User: The target is a DUF1722 domain-containing protein from Enterococcus.

Target sequence: MNDDNRRLQEFQKSWAQNKYWVMGRSQQAYNAIRQLAKNNQWSDEKQVHYATILASLEEVSPTSKTTRVVAEHIWGYFKKRATPEEKQMFQQLVEDENRIIQEMPRFLKSLQLAYPDAYLAKMRWFDE

Starting minibinder, the first baseline: DLYKDLGLTQEEYDDLLENDPSKLLSKLAKSDNPLAEQYAYEAALFIDPDDEDTLVRKYAAALAIAENEEEREAAYKEFKKEKRSQ

A model of the two together, with the target as the first chain:
């Protein structure tokens, strides 16, 4: 495996783990990284660009709107397995601008623990 | 030429990647073009987690946790096999 191919694979894994964390902070950044991911090609320039975008987002706080967008994506992993009570809780939190930023991540993390998924277990978005 | 083998122009390919990556992955799984696997790795990054195609979701998840090229290749072979048997 050559270094560019290895670094592409490392980026793809990193992006899968970071994409919802990025989405929760900036749609613009999310779209920019999606463009970097295209064409199955990686380079030092793309690596620096990706790292710079991630670093810039460390100072950006999520909002109720961006949290709602992420929550709807992550909910897709649970919605077919969720109980009626869990569906009701999601609906209450997704509409509540005062609770969603703190409570939605806690709620979705509780679902991840109840319905373990190896992919979601590595998501940076839950690390708060 | 991968685009010709899929029956797509490059513009149509790029549109599917952005707007319906699940459909694109299905086309790639049915292609005999040797580049299809590499392009499937890329397309999987664009999958919405609540996509209705359970095989596509399973594949995207397997790629996200794969630790090496052998695991990535095994995931694609399983996805290709399952998708072709639909």
């Amino acid at each position: 495996m050559n270094d560019d191919n290895r670094r592409l694979q490392e980026f793809q894994k990193s992006w899968a783990q970071n994409k919802y964390w990025v989405m929760g902070r900036s749609q613009q950044a999310y779209n920019a990284i999606r463009q970097l991911a295209k064409n199955n090609q990686w380079s030092d320039e793309k690596q620096v660009h990706y790292a710079t975008i991630l670093a810039s987002l460390e100072e950006v706080s999520p909002t109720s709107k961006t949290t709602r967008v992420v929550a709807e994506h992550i909910w897709g992993y649970f919605k077919k397995r969720a109980t009626p009570e869990e569906k009701q809780m999601f609906q209450q939190l997704v509409e509540d601008e005062n609770r969603i930023i703190q409570e939605m991540p806690r709620f979705l993390k509780s679902l991840q623990l109840a319905y373990p998924d190896a992919y979601l277990a590595k998501m940076r978005w839950f690390d708060e | 030429d991968l685009y010709k083998d899929l029956g797509l122009t490059q513009e149509e390919y790029d549109d599917l990647l952005e707007n319906d990556p699940s459909k694109l992955l299905s086309k790639l799984a049915k292609s005999d073009n040797p580049l299809a696997e590499q392009y499937a790795y890329e397309a999987a990054l664009f999958i919405d987690p609540d996509d209705e195609d359970t095989l596509v979701r399973k594949y995207a998840a397997a790629l996200a946790i794969a630790e090496n090229e052998e695991e990535r290749e095994a995931a694609y072979k399983e996805f290709k096999k399952e998708k072709r048997s639909q």

Every structure and effect here comes from a model's prediction of the interface, not from measurement.

Is the binder variant with E42D, P49R and E52R a weaker or stronger partner for the target?

Reply: Much weaker, the prediction suggests. In the baseline, E42 lies against target K38 and N39 and hydrogen-bonds to the latter's backbone, while loop residue P49 rests on target Y20, H73 and Y77. Binder E52 has no lasting contact. The variant cannot be placed reliably; aspartate may fall short, or arginine may fit the aromatic patch poorly.

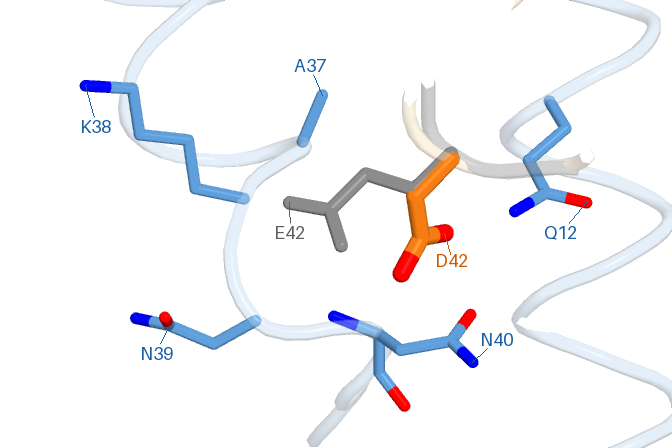
E42D is overlaid on the baseline pose near target K38, N39 and N40, with the old side chain gray, the new one orange and target residues blue. Throughout, dashed lines are the polar contacts of just the one model drawn; the text follows the consensus of the predictions, so the two can differ.

User: Do L45T, D48Y and A61F make the binder bind better?

Reply: No, predicted binding is far worse. Binder L45 sits against target Q12 and W15, D48 grazes target H73, and A61 meets target Y119. The new contacts are uncertain, but threonine offers less nonpolar surface than leucine, and two added rings could crowd the interface.

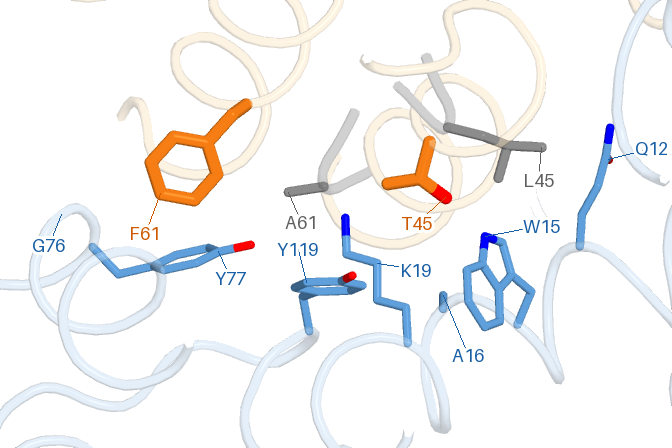
L45T and A61F are shown with target Q12, W15 and Y119.

User: Do I65L and E69L make the association less stable?

Reply: Yes, it is modelled as less stable. Binder I65 touches target A118, and E69 hydrogen-bonds to target Q9. No dependable arrangement emerges for the variant. Leucine cannot make that side-chain bond at 69, and its different branching may fit less well at 65.

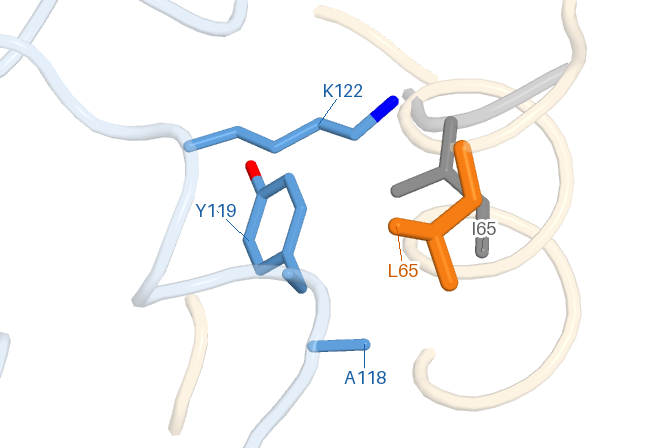
I65L is shown with target A118, Y119 and K122.

User: Is the variant with E18Q, Q38T and I65Y a gain, a loss or neutral for binding?

Reply: A large predicted loss. Binder E18 forms salt bridges with target R34 and K38, Q38 contacts target N40, and I65 meets target A118. The variant's position is unresolved. Glutamine removes the charge behind those bridges, threonine shortens the reach, and tyrosine adds bulk, so any of them could contribute.

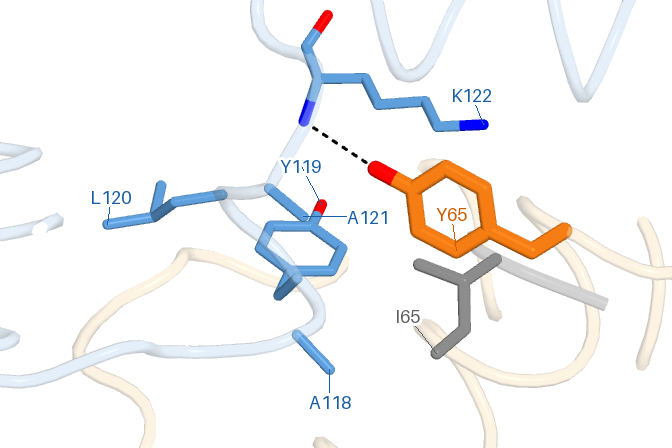
I65Y appears beside target A118, Y119 and K122.

User: How would binding shift with Y41L, L45F and F46Q?

Reply: It would likely weaken sharply, by the prediction. Along the binder's fourth helix, Y41 brushes target Q12, L45 rests on target Q12 and W15, and F46 lies against target R34 and K38. The model settles on no clear complex. Arginine and lysine have nonpolar stems, which a phenyl ring probably covers better than glutamine does.

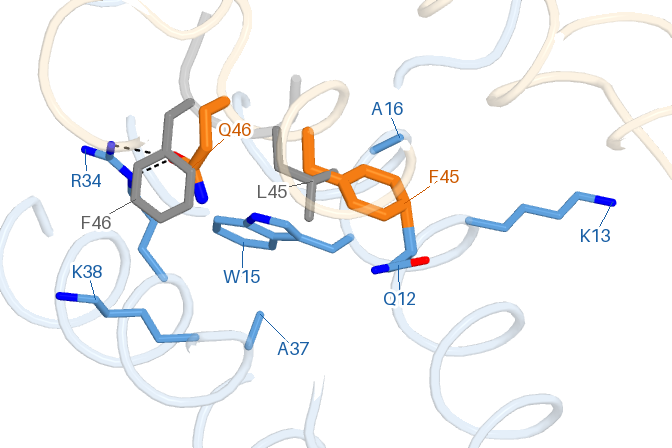
L45F and F46Q are shown with target Q12, W15, R34 and K38.

User: Is the variant with Y41S, E42Q and D50N a weaker or stronger partner?

Reply: Much stronger in the prediction, and it becomes the baseline. Binder S41 hydrogen-bonds to target Q12, which tyrosine only skimmed. Q42 bonds to the backbone of target K38 instead of N39, and N50 bonds to target K79, where aspartate rested on target G76. Elsewhere, binder Q38 gains a hydrogen bond to the backbone of target N40, and the backbone of binder A66 gains one to target K13. Amides can donate hydrogen bonds as carboxylates cannot, which may help, though no mutation is isolated.

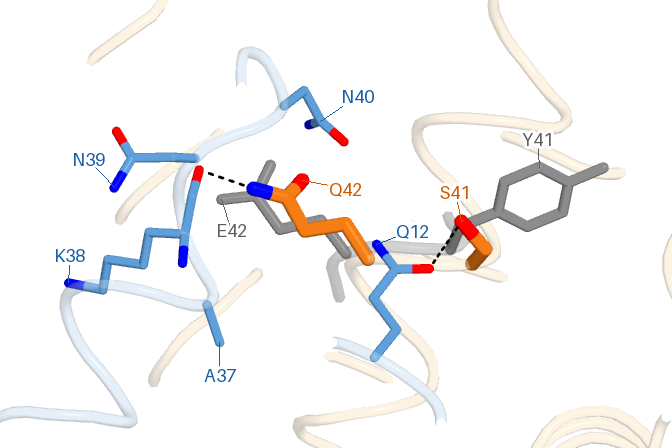
E42Q and Y41S are shown with target Q12, K38, N39 and N40.

User: Do Q38N, I65Y and E67Y improve binding?

Reply: No, computed binding falls steeply. Binder Q38 bonds to the backbone of target N40, I65 lies against target A118 and K122, and E67 forms salt bridges with target K13 and K122. Without a trustworthy structure, the lost charge, shorter amide and added bulk are all possible causes.

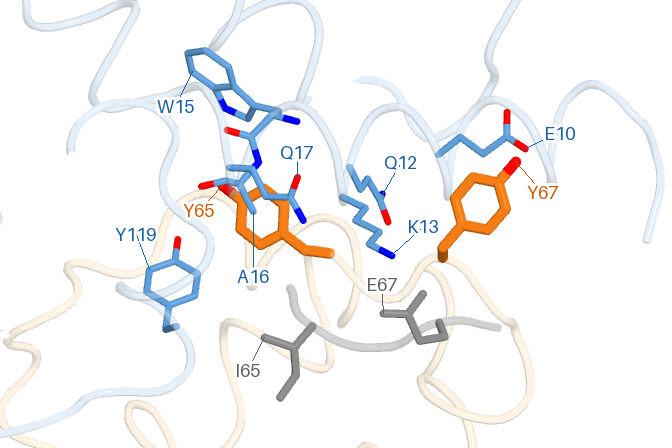
I65Y and E67Y are overlaid on the baseline pose near target K13, Q17 and Y119.

User: Do L17M and I65V destabilize the association?

Reply: Yes, it is predicted to be far less stable. Binder L17 leans on target K38, and I65 on target A118 and K122. Both mutations are conservative, yet the variant finds no clear placement. Perhaps shorter valine or more flexible methionine loosens a close fit.

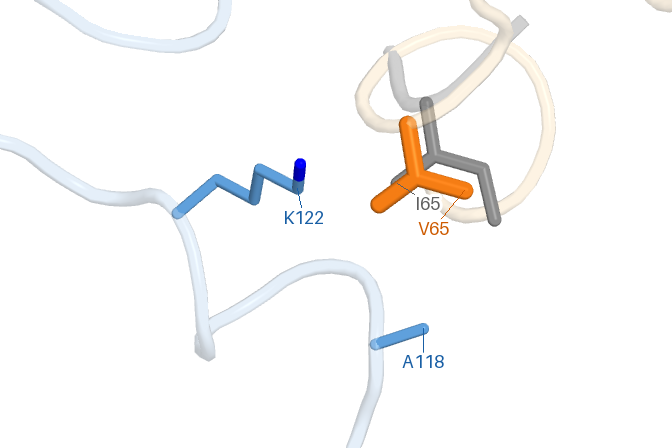
I65V is shown with target A118 and K122.

User: Label the variant with Q42R and R72M as gain, loss or neutral.

Reply: Loss, and a large one as modelled. Binder Q42 bonds to the backbone of target K38, while R72 touches target Q9 and hydrogen-bonds to target Q12. The resulting geometry is uncertain, but arginine at 42 could repel that lysine, and methionine lacks arginine's hydrogen-bond donors at 72.

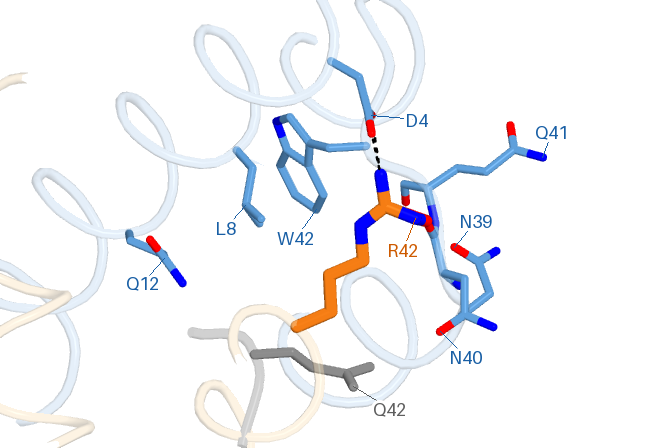
Q42R appears with target Q12, N39 and N40.

User: How would binding shift if the binder took on E18H and E69R?

Reply: It is expected to weaken greatly. Binder E18 pairs with target R34 and K38, whereas E69 only grazes target M1 and Q9. The variant has no reliable binding mode. Removing two acids and adding an arginine plausibly suits this basic target surface poorly.

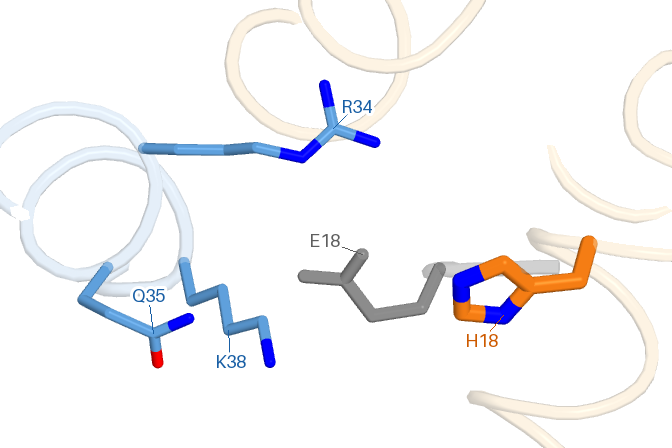
E18H is overlaid on the baseline pose beside target R34, Q35 and K38.

User: Do S41Y and E67D make a weaker or stronger partner?

Reply: Stronger, it appears from the model, and this becomes the baseline. The restored Y41 trades serine's hydrogen bond to target Q12 for light contact with target Q9 and Q12. Binder D67 keeps the salt bridges to target K13 and K122, and E18 stops resting against target K38. These contacts do not explain the gain, but serine is evidently dispensable here.

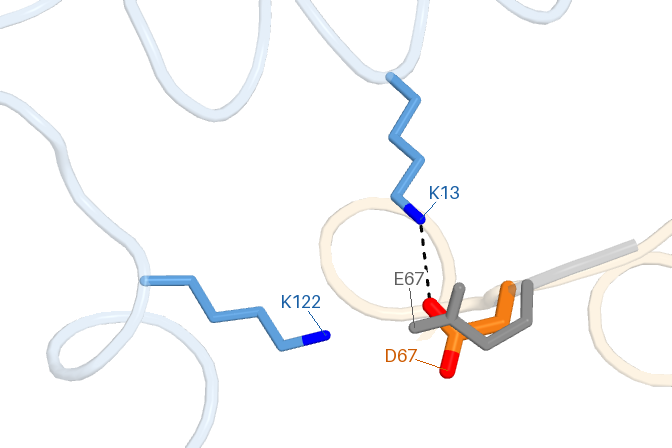
E67D is shown with target K13 and K122.

User: Do Y39A and F46S make it bind better?

Reply: No, predicted binding is much worse. Binder Y39 rests on target N40, and F46 covers target R34, A37 and K38. The variant cannot be positioned with confidence. Replacing both rings with small side chains probably strips away much of the packing there.

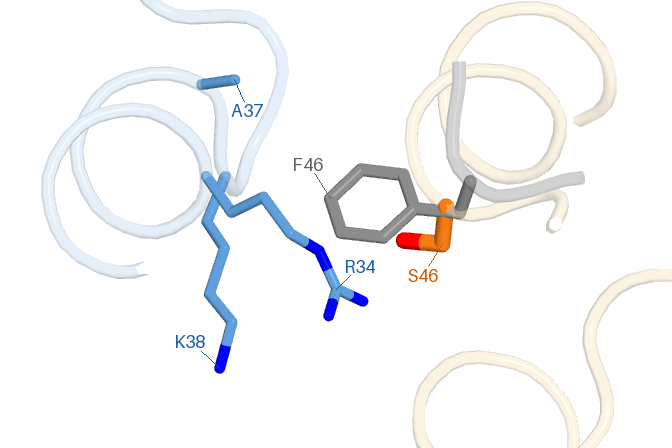
F46S is shown with target R34, A37 and K38.

User: Do Q42Y, L45H and I65T make the association less stable?

Reply: Yes, far less stable by the computation. Binder Q42 hydrogen-bonds to target N40 and the backbone of target K38, L45 meets target Q12, and I65 meets target A118 and Y119. What replaces these contacts is unclear. Tyrosine may not reproduce the amide's bonds, and the other mutations put polar groups at packing sites.

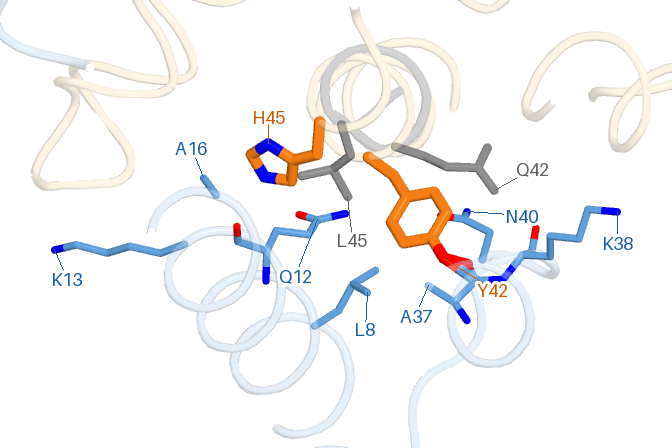
Q42Y and L45H appear with target Q12, K38 and N40.

User: Is the variant with T54P and R57V a gain, a loss or neutral?

Reply: A large predicted gain, making it the baseline. Neither T54 nor R57, in the binder's fifth helix, holds a steady target contact. Afterwards P54 still has none, and V57 just brushes target Y77, so contacts explain little. Proline might steady the start of the helix, or losing arginine might ease repulsion from the target's basic residues.

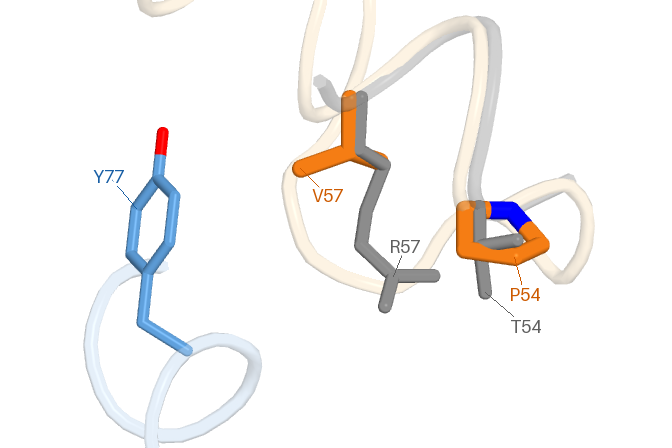
R57V and T54P are shown with target Y77.

User: How would binding shift with F46E, D67E and R72V?

Reply: The model expects it to weaken a great deal. Binder F46 covers target R34, A37 and K38, D67 pairs with target K13, and R72 bonds to target Q9. No convincing complex emerges. Glutamate at 67 made salt bridges in earlier baselines, so suspicion falls more on the lost ring or arginine.

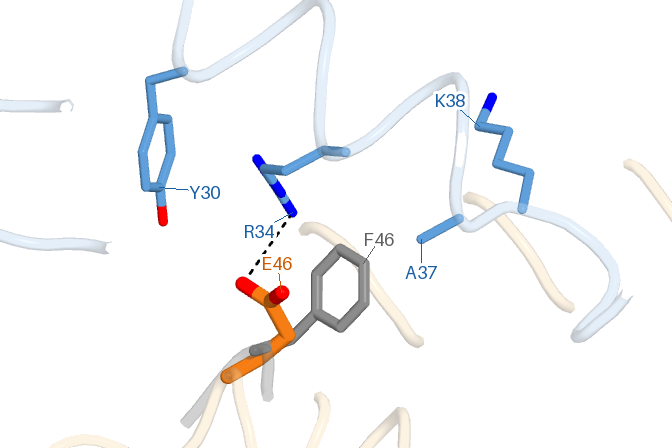
F46E appears beside target R34, A37 and K38.

User: Is the variant with P49V and N50D a weaker or stronger partner?

Reply: Much weaker, as predicted by the model. Binder P49 sits on target H73 and Y77, whereas V49 contacts target Y20 and Y119. N50 hydrogen-bonds to target K79 and the backbone of target E72, whereas D50 merely rests against target H73 and G76. Binder I47 and D48 gain bonds to target K19 and Y20 respectively, but Q38 and Q42 lose theirs to target N40. The loop seems to resettle at the expense of contacts farther away.

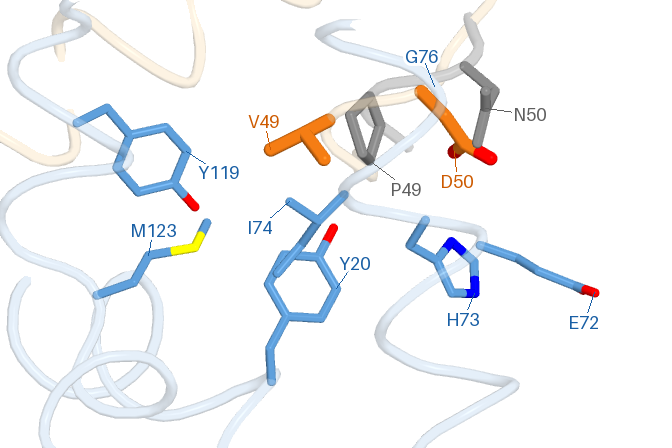
P49V and N50D are shown with target Y20, H73, G76 and Y119.

User: Do Y41D and P49S improve binding?

Reply: No, modelled binding drops sharply. Binder Y41 lies against target Q9, while D41 hardly reaches target Q12. S49 only skims target Y20, in place of proline's seat on target H73 and Y77. Binder D48 gains a salt bridge to target K19, but N50 loses its bonds to target E72 and K79, and Q42 its bond to target N40. Proline's rigidity may be what holds the neighboring asparagine in position.

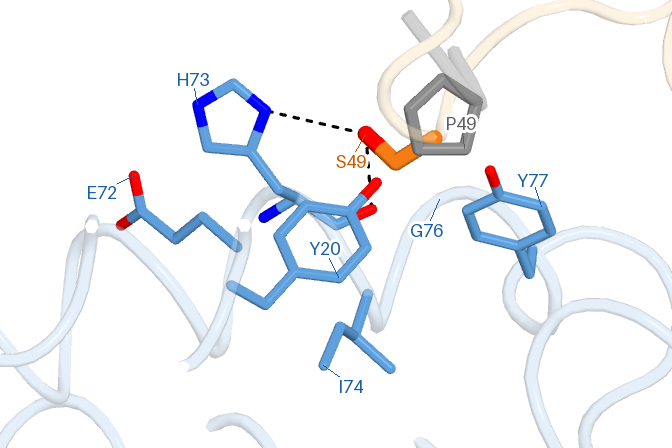
P49S appears with target Y20, H73 and Y77.

User: Which design ranks best overall?

Reply: The one carrying E42Q, D50N, T54P, R57V and E67D, which is predicted to bind far better than the start.

Its sequence is: DLYKDLGLTQEEYDDLLENDPSKLLSKLAKSDNPLAEQYAYQAALFIDPNDEDPLVVKYAAALAIADNEEEREAAYKEFKKEKRSQ

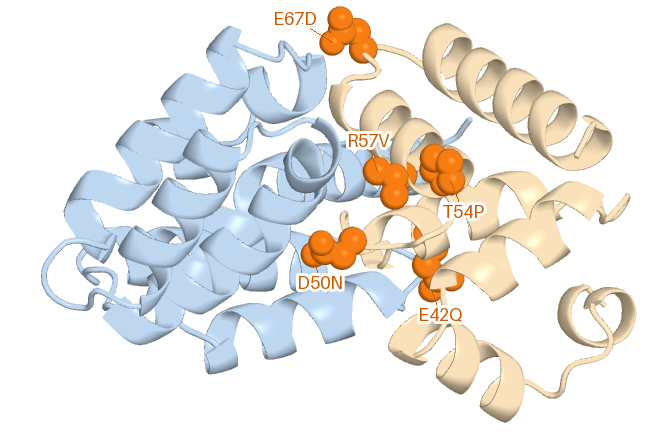
The whole final complex shows the target in pale blue and the binder in pale orange, with side chains that differ from the start as orange spheres.

User: What does this target want from a binder?

Reply: Because the mutations come in groups, preferences at single positions are inferences. The predictions favor acids at binder 18, facing target R34 and K38, and at 67, facing target K13. They favor neutral amides at binder 38 and 42, by the target's K38 to N40 stretch, and at 50, by target E72 and K79. Binder E69 and R72 add hydrogen bonds to target Q9.

For packing, they favor binder L17 against target K38, L45 against target Q12 and W15, F46 across target R34, A37 and K38, and P49 on target H73 and Y77. Binder A61, A64 and I65 gather around target Y119. The binder pair P54 and V57 is also favored, despite little direct contact.

They disfavor combinations that remove the binder's acids at 18 or 67, give up the ring at 46 or the proline at 49, or reshape L45 or I65, even with another nonpolar side chain.